# Shaping a minibinder for a MarR family regulator

Our target is a DNA-binding transcriptional regulator of the MarR family, from Paenibacillus.

Target sequence: MPEQGYLEMEQSFRQLLRKMSNEWTKYVDRSFSKSQFLILEKLVKEGPQKVSSLAEALFITAGAITGMSDKLIAGGYAERIRTEEDRRVVFLDVTDKGREMVKVMSEYRLSIIKRMMQGLTDDDMTNMSRIFAHMIDNLDRGEGTAD

Starting binder sequence: GKEERRERMKKIFASYLLFMLDKMDRIEMVLEFNDPDDPATQAAVQDLLDEMDAATLAFFEAMQKAAES

Here is the predicted structure of the unmutated complex.
Amino acid sequence: MPEQGYLEMEQSFRQLLRKMSNEWTKYVDRSFSKSQFLILEKLVKEGPQKVSSLAEALFITAGAITGMSDKLIAGGYAERIRTEEDRRVVFLDVTDKGREMVKVMSEYRLSIIKRMMQGLTDDDMTNMSRIFAHMIDNLDRGEGTAD
Amino acid sequence: GKEERRERMKKIFASYLLFMLDKMDRIEMVLEFNDPDDPATQAAVQDLLDEMDAATLAFFEAMQKAAES
């Protein structure tokens, strides 16, 4: 009985994540792909990046990065820049339009989460934390005993 | 008081959920652009899953500390 309720809670948490992800995906797809957004967000957070650095960091091919970069540039969200030290080296950088788009989309993503939390009380949050702590403590005690 | 603790805990939870959504998108990207049966692809996905697991534990600990304050 308690184990069935525990499994149902875990399944509900996974369903919650899927519902939030689905709403987020539908919103992003109105403008570009989630992969294009991930590139743009990384540029906002970390500054200009070489194509090879993005490919390595995101574990996709340089060709895929180049293709997505071309679309971002065509939309005015990104641009290619070169350094004076070595003009063969090309960096991808976010434009002001791209930075504003990331801000708007990031605010929408957060709003999905805030709507989900609407109406949660201090007692709700405290009970959730207490339950998590109890489960962790059970696992810690079980490591050294057969109880 | 209680209102400040509740809002701090909500921020911790929101930050965790944002991290999870980002990692889910990252996994989807890796699987979209690579052969899912390639061991290198599987290792990259596993690294992202390990980050999510670590974030989950950190989230539980942060919630516990916030609830105690």

Every structure and binding outcome we discuss is computed, and none has been measured.

## 1. Leu21 to Tyr

With the starting design as our reference, we mutate Leu21 to Tyr in the binder's first helix. The variant scores far below the reference. Leucine rests against the target's Met20 and Ser21. Tyrosine keeps both, hydrogen-bonds to the Met20 backbone and reaches the target's Trp24, Arg109 and Ile113. But notice that binder residues 6, 10 and 24 lose contacts, so the bulky ring may be unseating the helix.

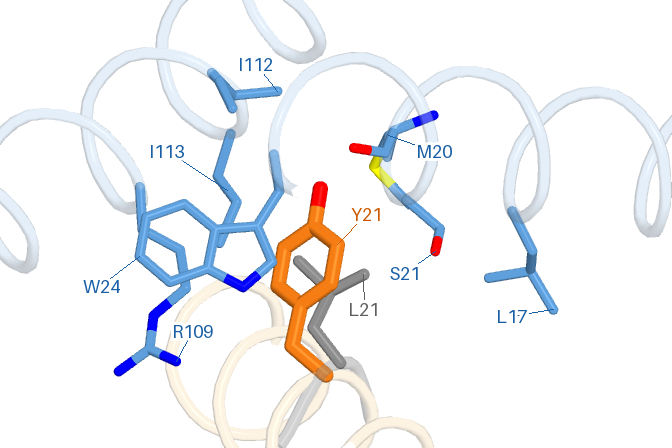
Leu21 to Tyr, with the old side chain gray, the new one orange, and target residues including Met20, Ser21 and Trp24 blue. Here and below, any dashes link polar atoms that lie close in one sampled model; a bond that most other predictions lack is treated as absent in the text.

## 2. Phe33 to Met

At the end of that helix, Phe33 to Met is predicted to bind more weakly. The ring covers the target's Ile60, Ala64 and Met68. Methionine misses Ala64, and the binder's Met29 loses Met68. This nonpolar patch seems to prefer a broad, rigid partner.

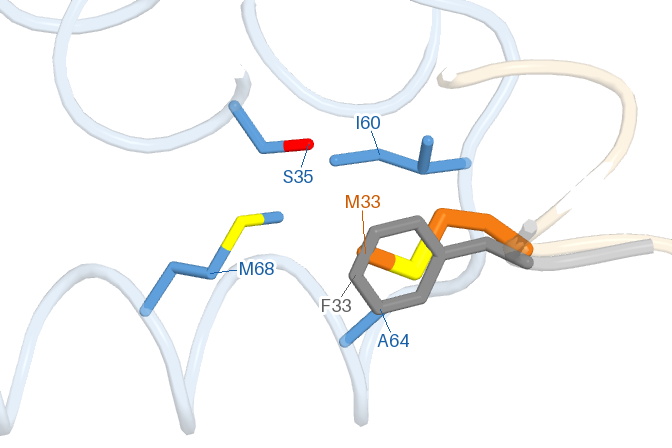
Phe33 to Met beside the target's Ile60, Ala64 and Met68.

## 3. Arg5 to Asn

Near the binder's N-terminus, Arg5 to Asn scores about level with the reference. The salt bridge to the target's Asp122 disappears, and asparagine finds no lasting partner. Why no penalty? Possibly because the binder's neighboring Arg6 takes over the bridge.

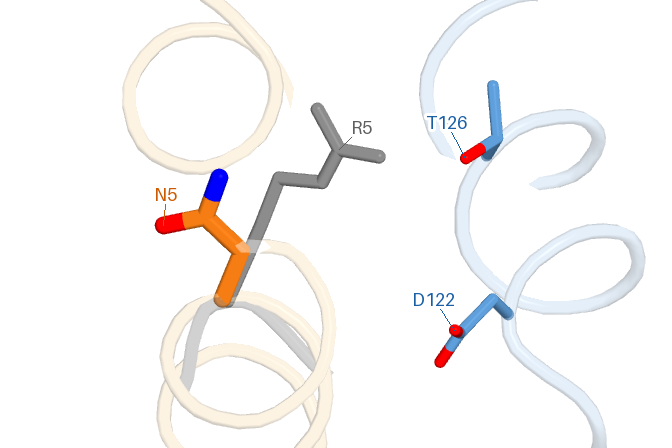
Arg5 to Asn near the target's Asp122 and Thr126.

## 4. Leu21 to Phe

Now consider Leu21 to Phe. The modelled interface deteriorates. Phenylalanine keeps the target's Met20 but trades Ser21 for Ile113, and the binder's Met24 again loses the target's Leu17. Both aromatic replacements cost something, which suggests that the ring itself fits poorly, with or without a hydroxyl.

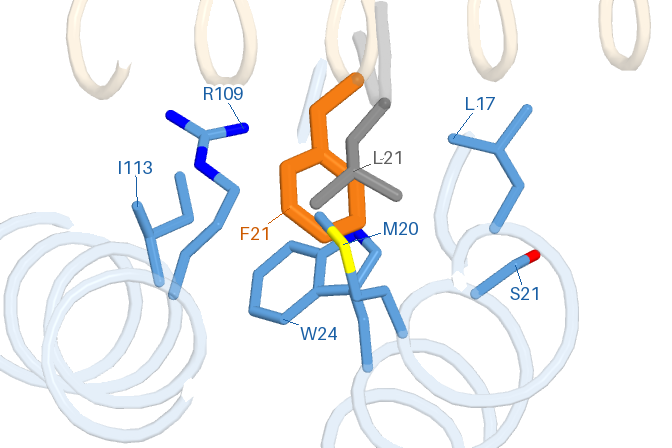
Leu21 to Phe among the target's Met20, Ser21 and Ile113.

## 5. Arg6 to Leu

Early in the first helix, Arg6 to Leu is predicted to bind more tightly. Like arginine, leucine lies against the target's Thr121 and Asp122, but it also reaches Met125, plausibly a good match for a nonpolar side chain. The binder's Lys10 lets go of Met125, while its Met9 and Ala67 pick up the target's Thr126. This variant becomes the reference.

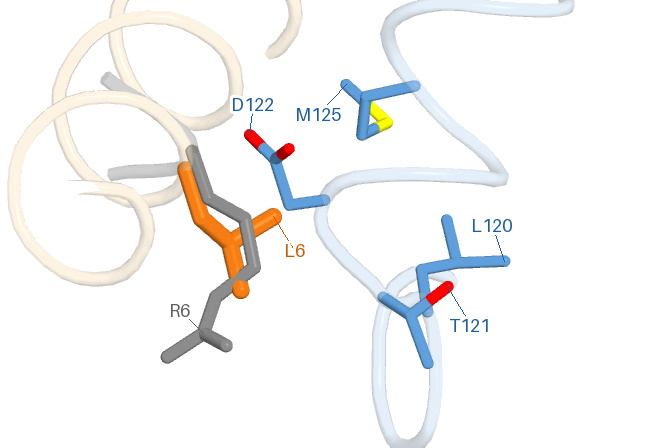
Arg6 to Leu with the target's Thr121, Asp122 and Met125.

## 6. Phe60 to Met

Over in the binder's second helix, Phe60 to Met leaves predicted binding essentially unchanged. Either side chain meets the target's Phe132 and Ile136, so an aromatic ring appears optional here. The reference keeps phenylalanine.

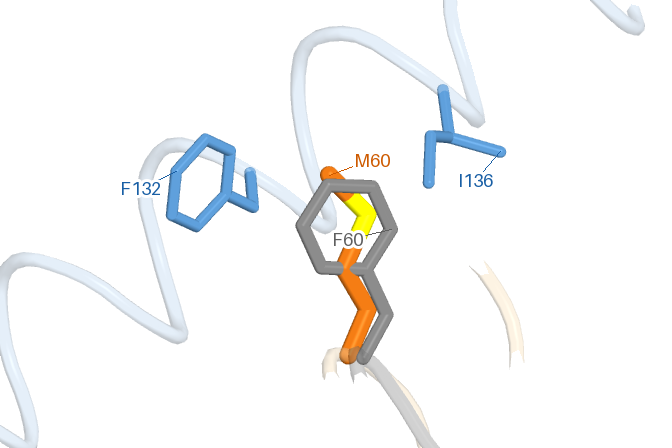
Phe60 to Met facing the target's Phe132 and Ile136.

## 7. Leu17 to Lys and Leu21 to Phe

This variant pairs Leu17 to Lys with Leu21 to Phe in the binder's first helix, and it scores far below the reference. Its placement is too uncertain for us to read new contacts. The binder's Leu17 had sat among the target's Met20, Ile113 and Met116, where a charge would probably be costly. Phe21 was already unfavorable alone, though, so we cannot blame lysine for everything.

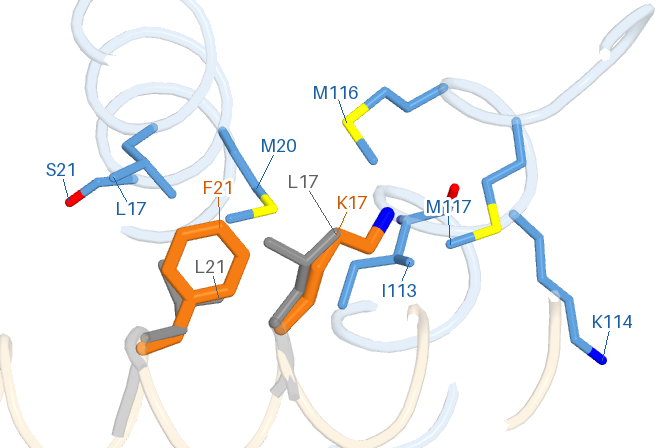
Leu17 to Lys and Leu21 to Phe, overlaid on the earlier design's pose, near the target's Met20, Ser21, Ile113 and Met116.

## 8. Phe13 to Ile

One turn earlier in the binder, Phe13 to Ile scores much like the reference. Isoleucine retains the ring's contacts with the target's Met117, Met125 and Met128, whose flexible side chains may accommodate either shape. Elsewhere, the first helix loses contacts and the second gains some. We keep Phe13.

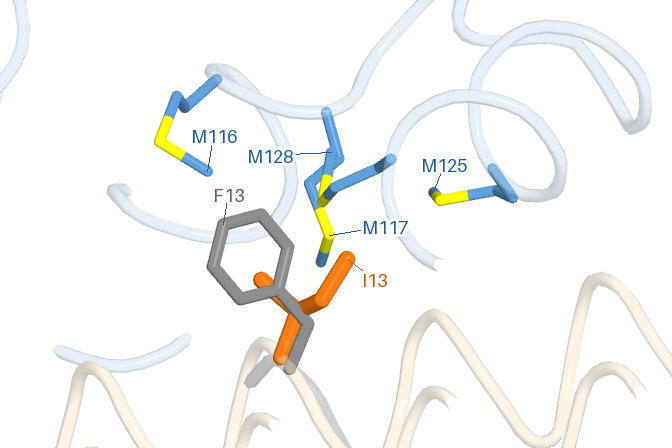
Phe13 to Ile among the target's Met116, Met117, Met125 and Met128.

## 9. Ala14 to Val

Next door, Ala14 to Val makes no clear difference to predicted binding. Alanine only grazes the target's Leu110, Ile113 and Met117, whereas valine settles against Ile113. There seems to be spare room here, with little reward for filling it.

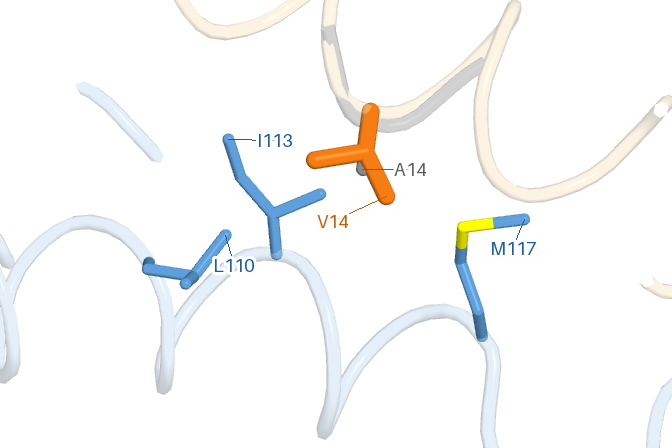
Ala14 to Val beside the target's Leu110, Ile113 and Met117.

## 10. Met24 to Asn

With Met24 to Asn, further along the first helix, the modelled interface holds steady. In this reference, methionine just brushes the target's Leu17 and Ser21, and asparagine brushes only Ser21. Such marginal contact may explain why a polar residue is tolerated.

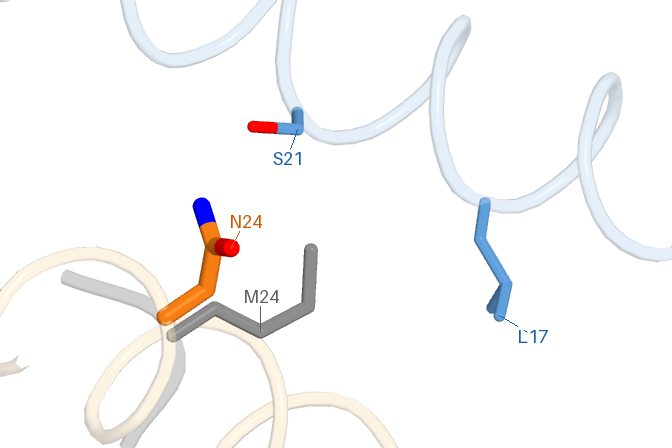
Met24 to Asn near the target's Leu17 and Ser21.

## 11. Met9 to Tyr and Phe60 to Met

Here we have a mutation in each binder helix, Met9 to Tyr and Phe60 to Met. The modelled interface improves. Tyrosine keeps methionine's contacts with the target's Met125 and Thr126 and adds a hydrogen bond to Thr126, while position 60 keeps its partners. Among other shifts, the binder's Lys2 gains a salt bridge to the target's Asp123, and its Leu6 loses Met125.

Since Phe60 to Met alone was neutral, tyrosine is the likelier cause, although the two may cooperate. Both enter the new reference.

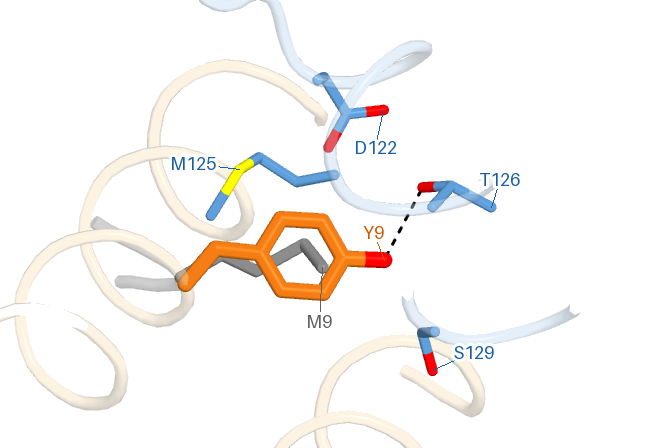
Met9 to Tyr with the target's Met125, Thr126 and Ser129.

## 12. Lys10 to Leu and Ala14 to Arg

Together, Lys10 to Leu and Ala14 to Arg in the first helix score on a par with the reference. Leucine touches the target's Met117 as lysine did, and arginine extends beyond alanine to lie along the target's Ile113, Lys114 and Met117. The added contact brings no evident gain, and neither mutation is kept.

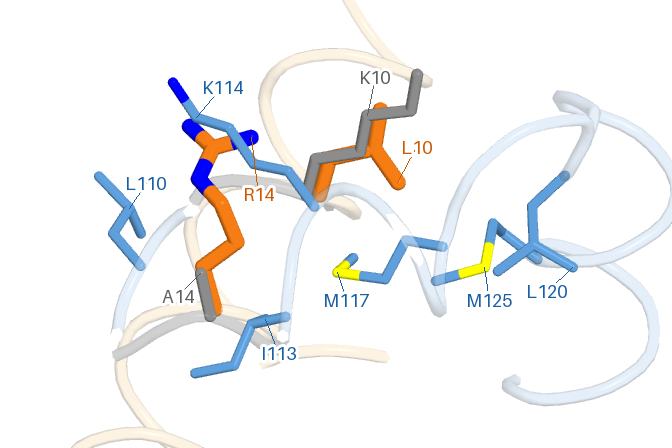
Lys10 to Leu and Ala14 to Arg by the target's Ile113, Lys114 and Met117.

## 13. Phe59 to Ile and Ala67 to Leu

In the binder's second helix, we combine Phe59 to Ile with Ala67 to Leu. This variant is predicted to bind much more weakly. Isoleucine loses the ring's hold on the target's Phe132, while leucine presses on the target's Ser129, which alanine scarcely reached. The salt bridges from the binder's Lys2 and Arg5 also vanish. That suggests a wider shift, which either mutation could cause.

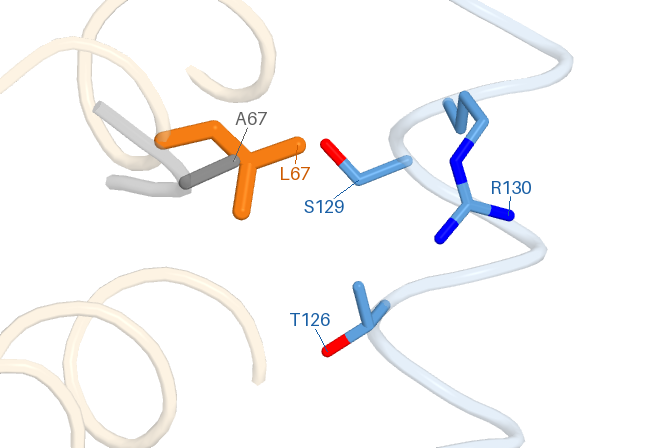
Ala67 to Leu near the target's Thr126, Ser129 and Arg130.

## 14. Tyr9 to Lys and Met63 to Trp

What about Tyr9 to Lys in the first helix with Met63 to Trp in the second? The modelled interface deteriorates sharply. Lysine keeps the target's Met125 but loses Thr126, hydrogen bond included. Tryptophan adds the target's Met128 and Phe132 to methionine's partners, Met125 and Ser129, yet the binder's Lys2 and Leu6 come away from the target's Asp122. The missing tyrosine, crowding by tryptophan, or both could be responsible.

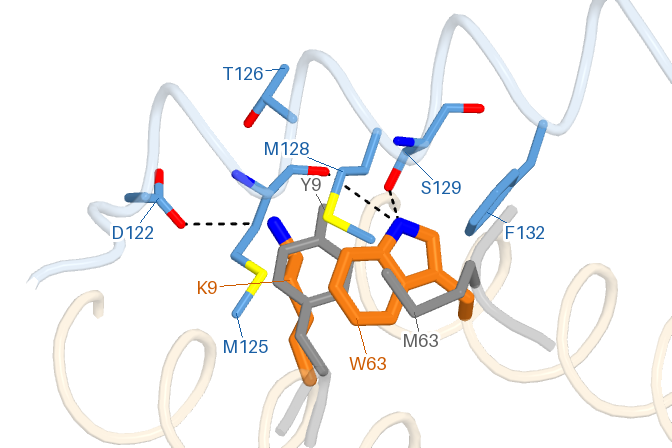
Tyr9 to Lys and Met63 to Trp amid the target's Met125, Thr126, Ser129 and Phe132.

## 15. Tyr9 to Ile and Met63 to Ser

At the same positions, Tyr9 to Ile with Met63 to Ser scores below the reference. Isoleucine also holds the target's Met125 without Thr126, and the short serine keeps the target's Ser129 but falls short of Met125. Losing Thr126 is common to both variants and may matter, but neither isolates it.

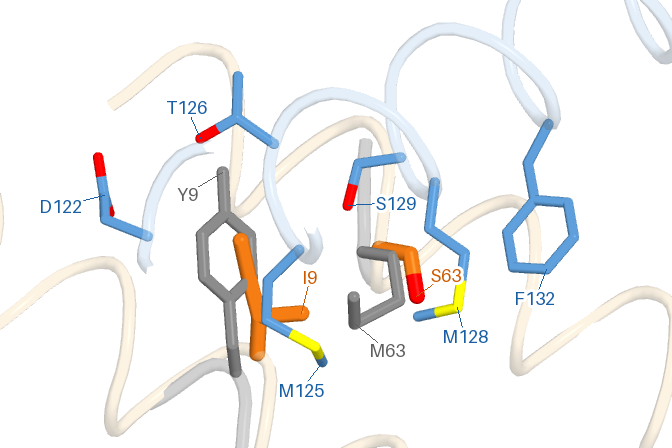
Tyr9 to Ile and Met63 to Ser beside the target's Met125, Thr126 and Ser129.

## 16. Leu17 to Met

Midway along the binder's first helix, Leu17 to Met is predicted to bind about as tightly as the reference. Methionine retains the target's Met20, Ile113 and Met116 and also reaches the target's own Leu17. Preserving nonpolar character probably explains the tolerance, and the reference stands.

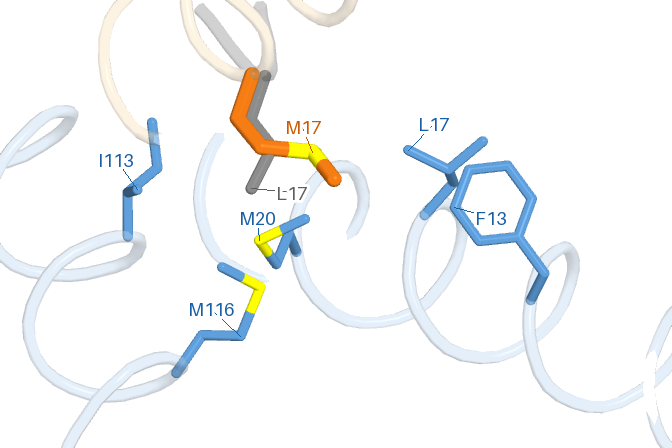
Leu17 to Met among the target's Leu17, Met20, Ile113 and Met116.

## What this target wants from a binder

Our best design carries Arg6 to Leu, Met9 to Tyr and Phe60 to Met. It scores above the starting design, and its interface is predicted with confidence.

Final binder sequence: GKEERLERYKKIFASYLLFMLDKMDRIEMVLEFNDPDDPATQAAVQDLLDEMDAATLAFMEAMQKAAES

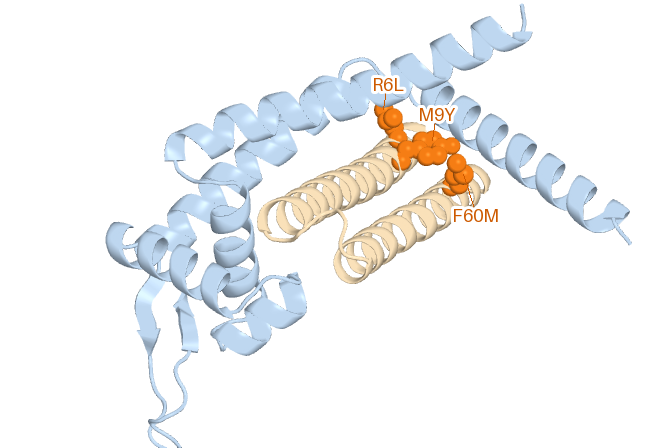
The whole final complex, with the target pale blue, the binder pale orange and the side chains changed from the start as orange spheres.

So what should we take away? The predictions favor a nonpolar face along the binder's first helix, matched to a methionine-rich target: leucine at 6 and 21, phenylalanine or isoleucine at 13, leucine or methionine at 17, and phenylalanine at 33. At position 9 they favor tyrosine, apparently for combining packing with a hydrogen bond to the target's Thr126. The binder's Leu18, Asp25, Arg26 and Met29 also sit in the interface, though no variant tests them.

On the second helix, the predictions accept phenylalanine or methionine at 60 and favor keeping Phe59 and Met63, although the evidence for those two comes from paired mutations. Binder positions 5, 10, 14 and 24 look more forgiving. The changes to avoid are an aromatic ring at 21, methionine at 33 and, probably, a charge at 17. Above all, a larger side chain that touches more of this target can still weaken predicted binding, so watch what the rest of the binder gives up.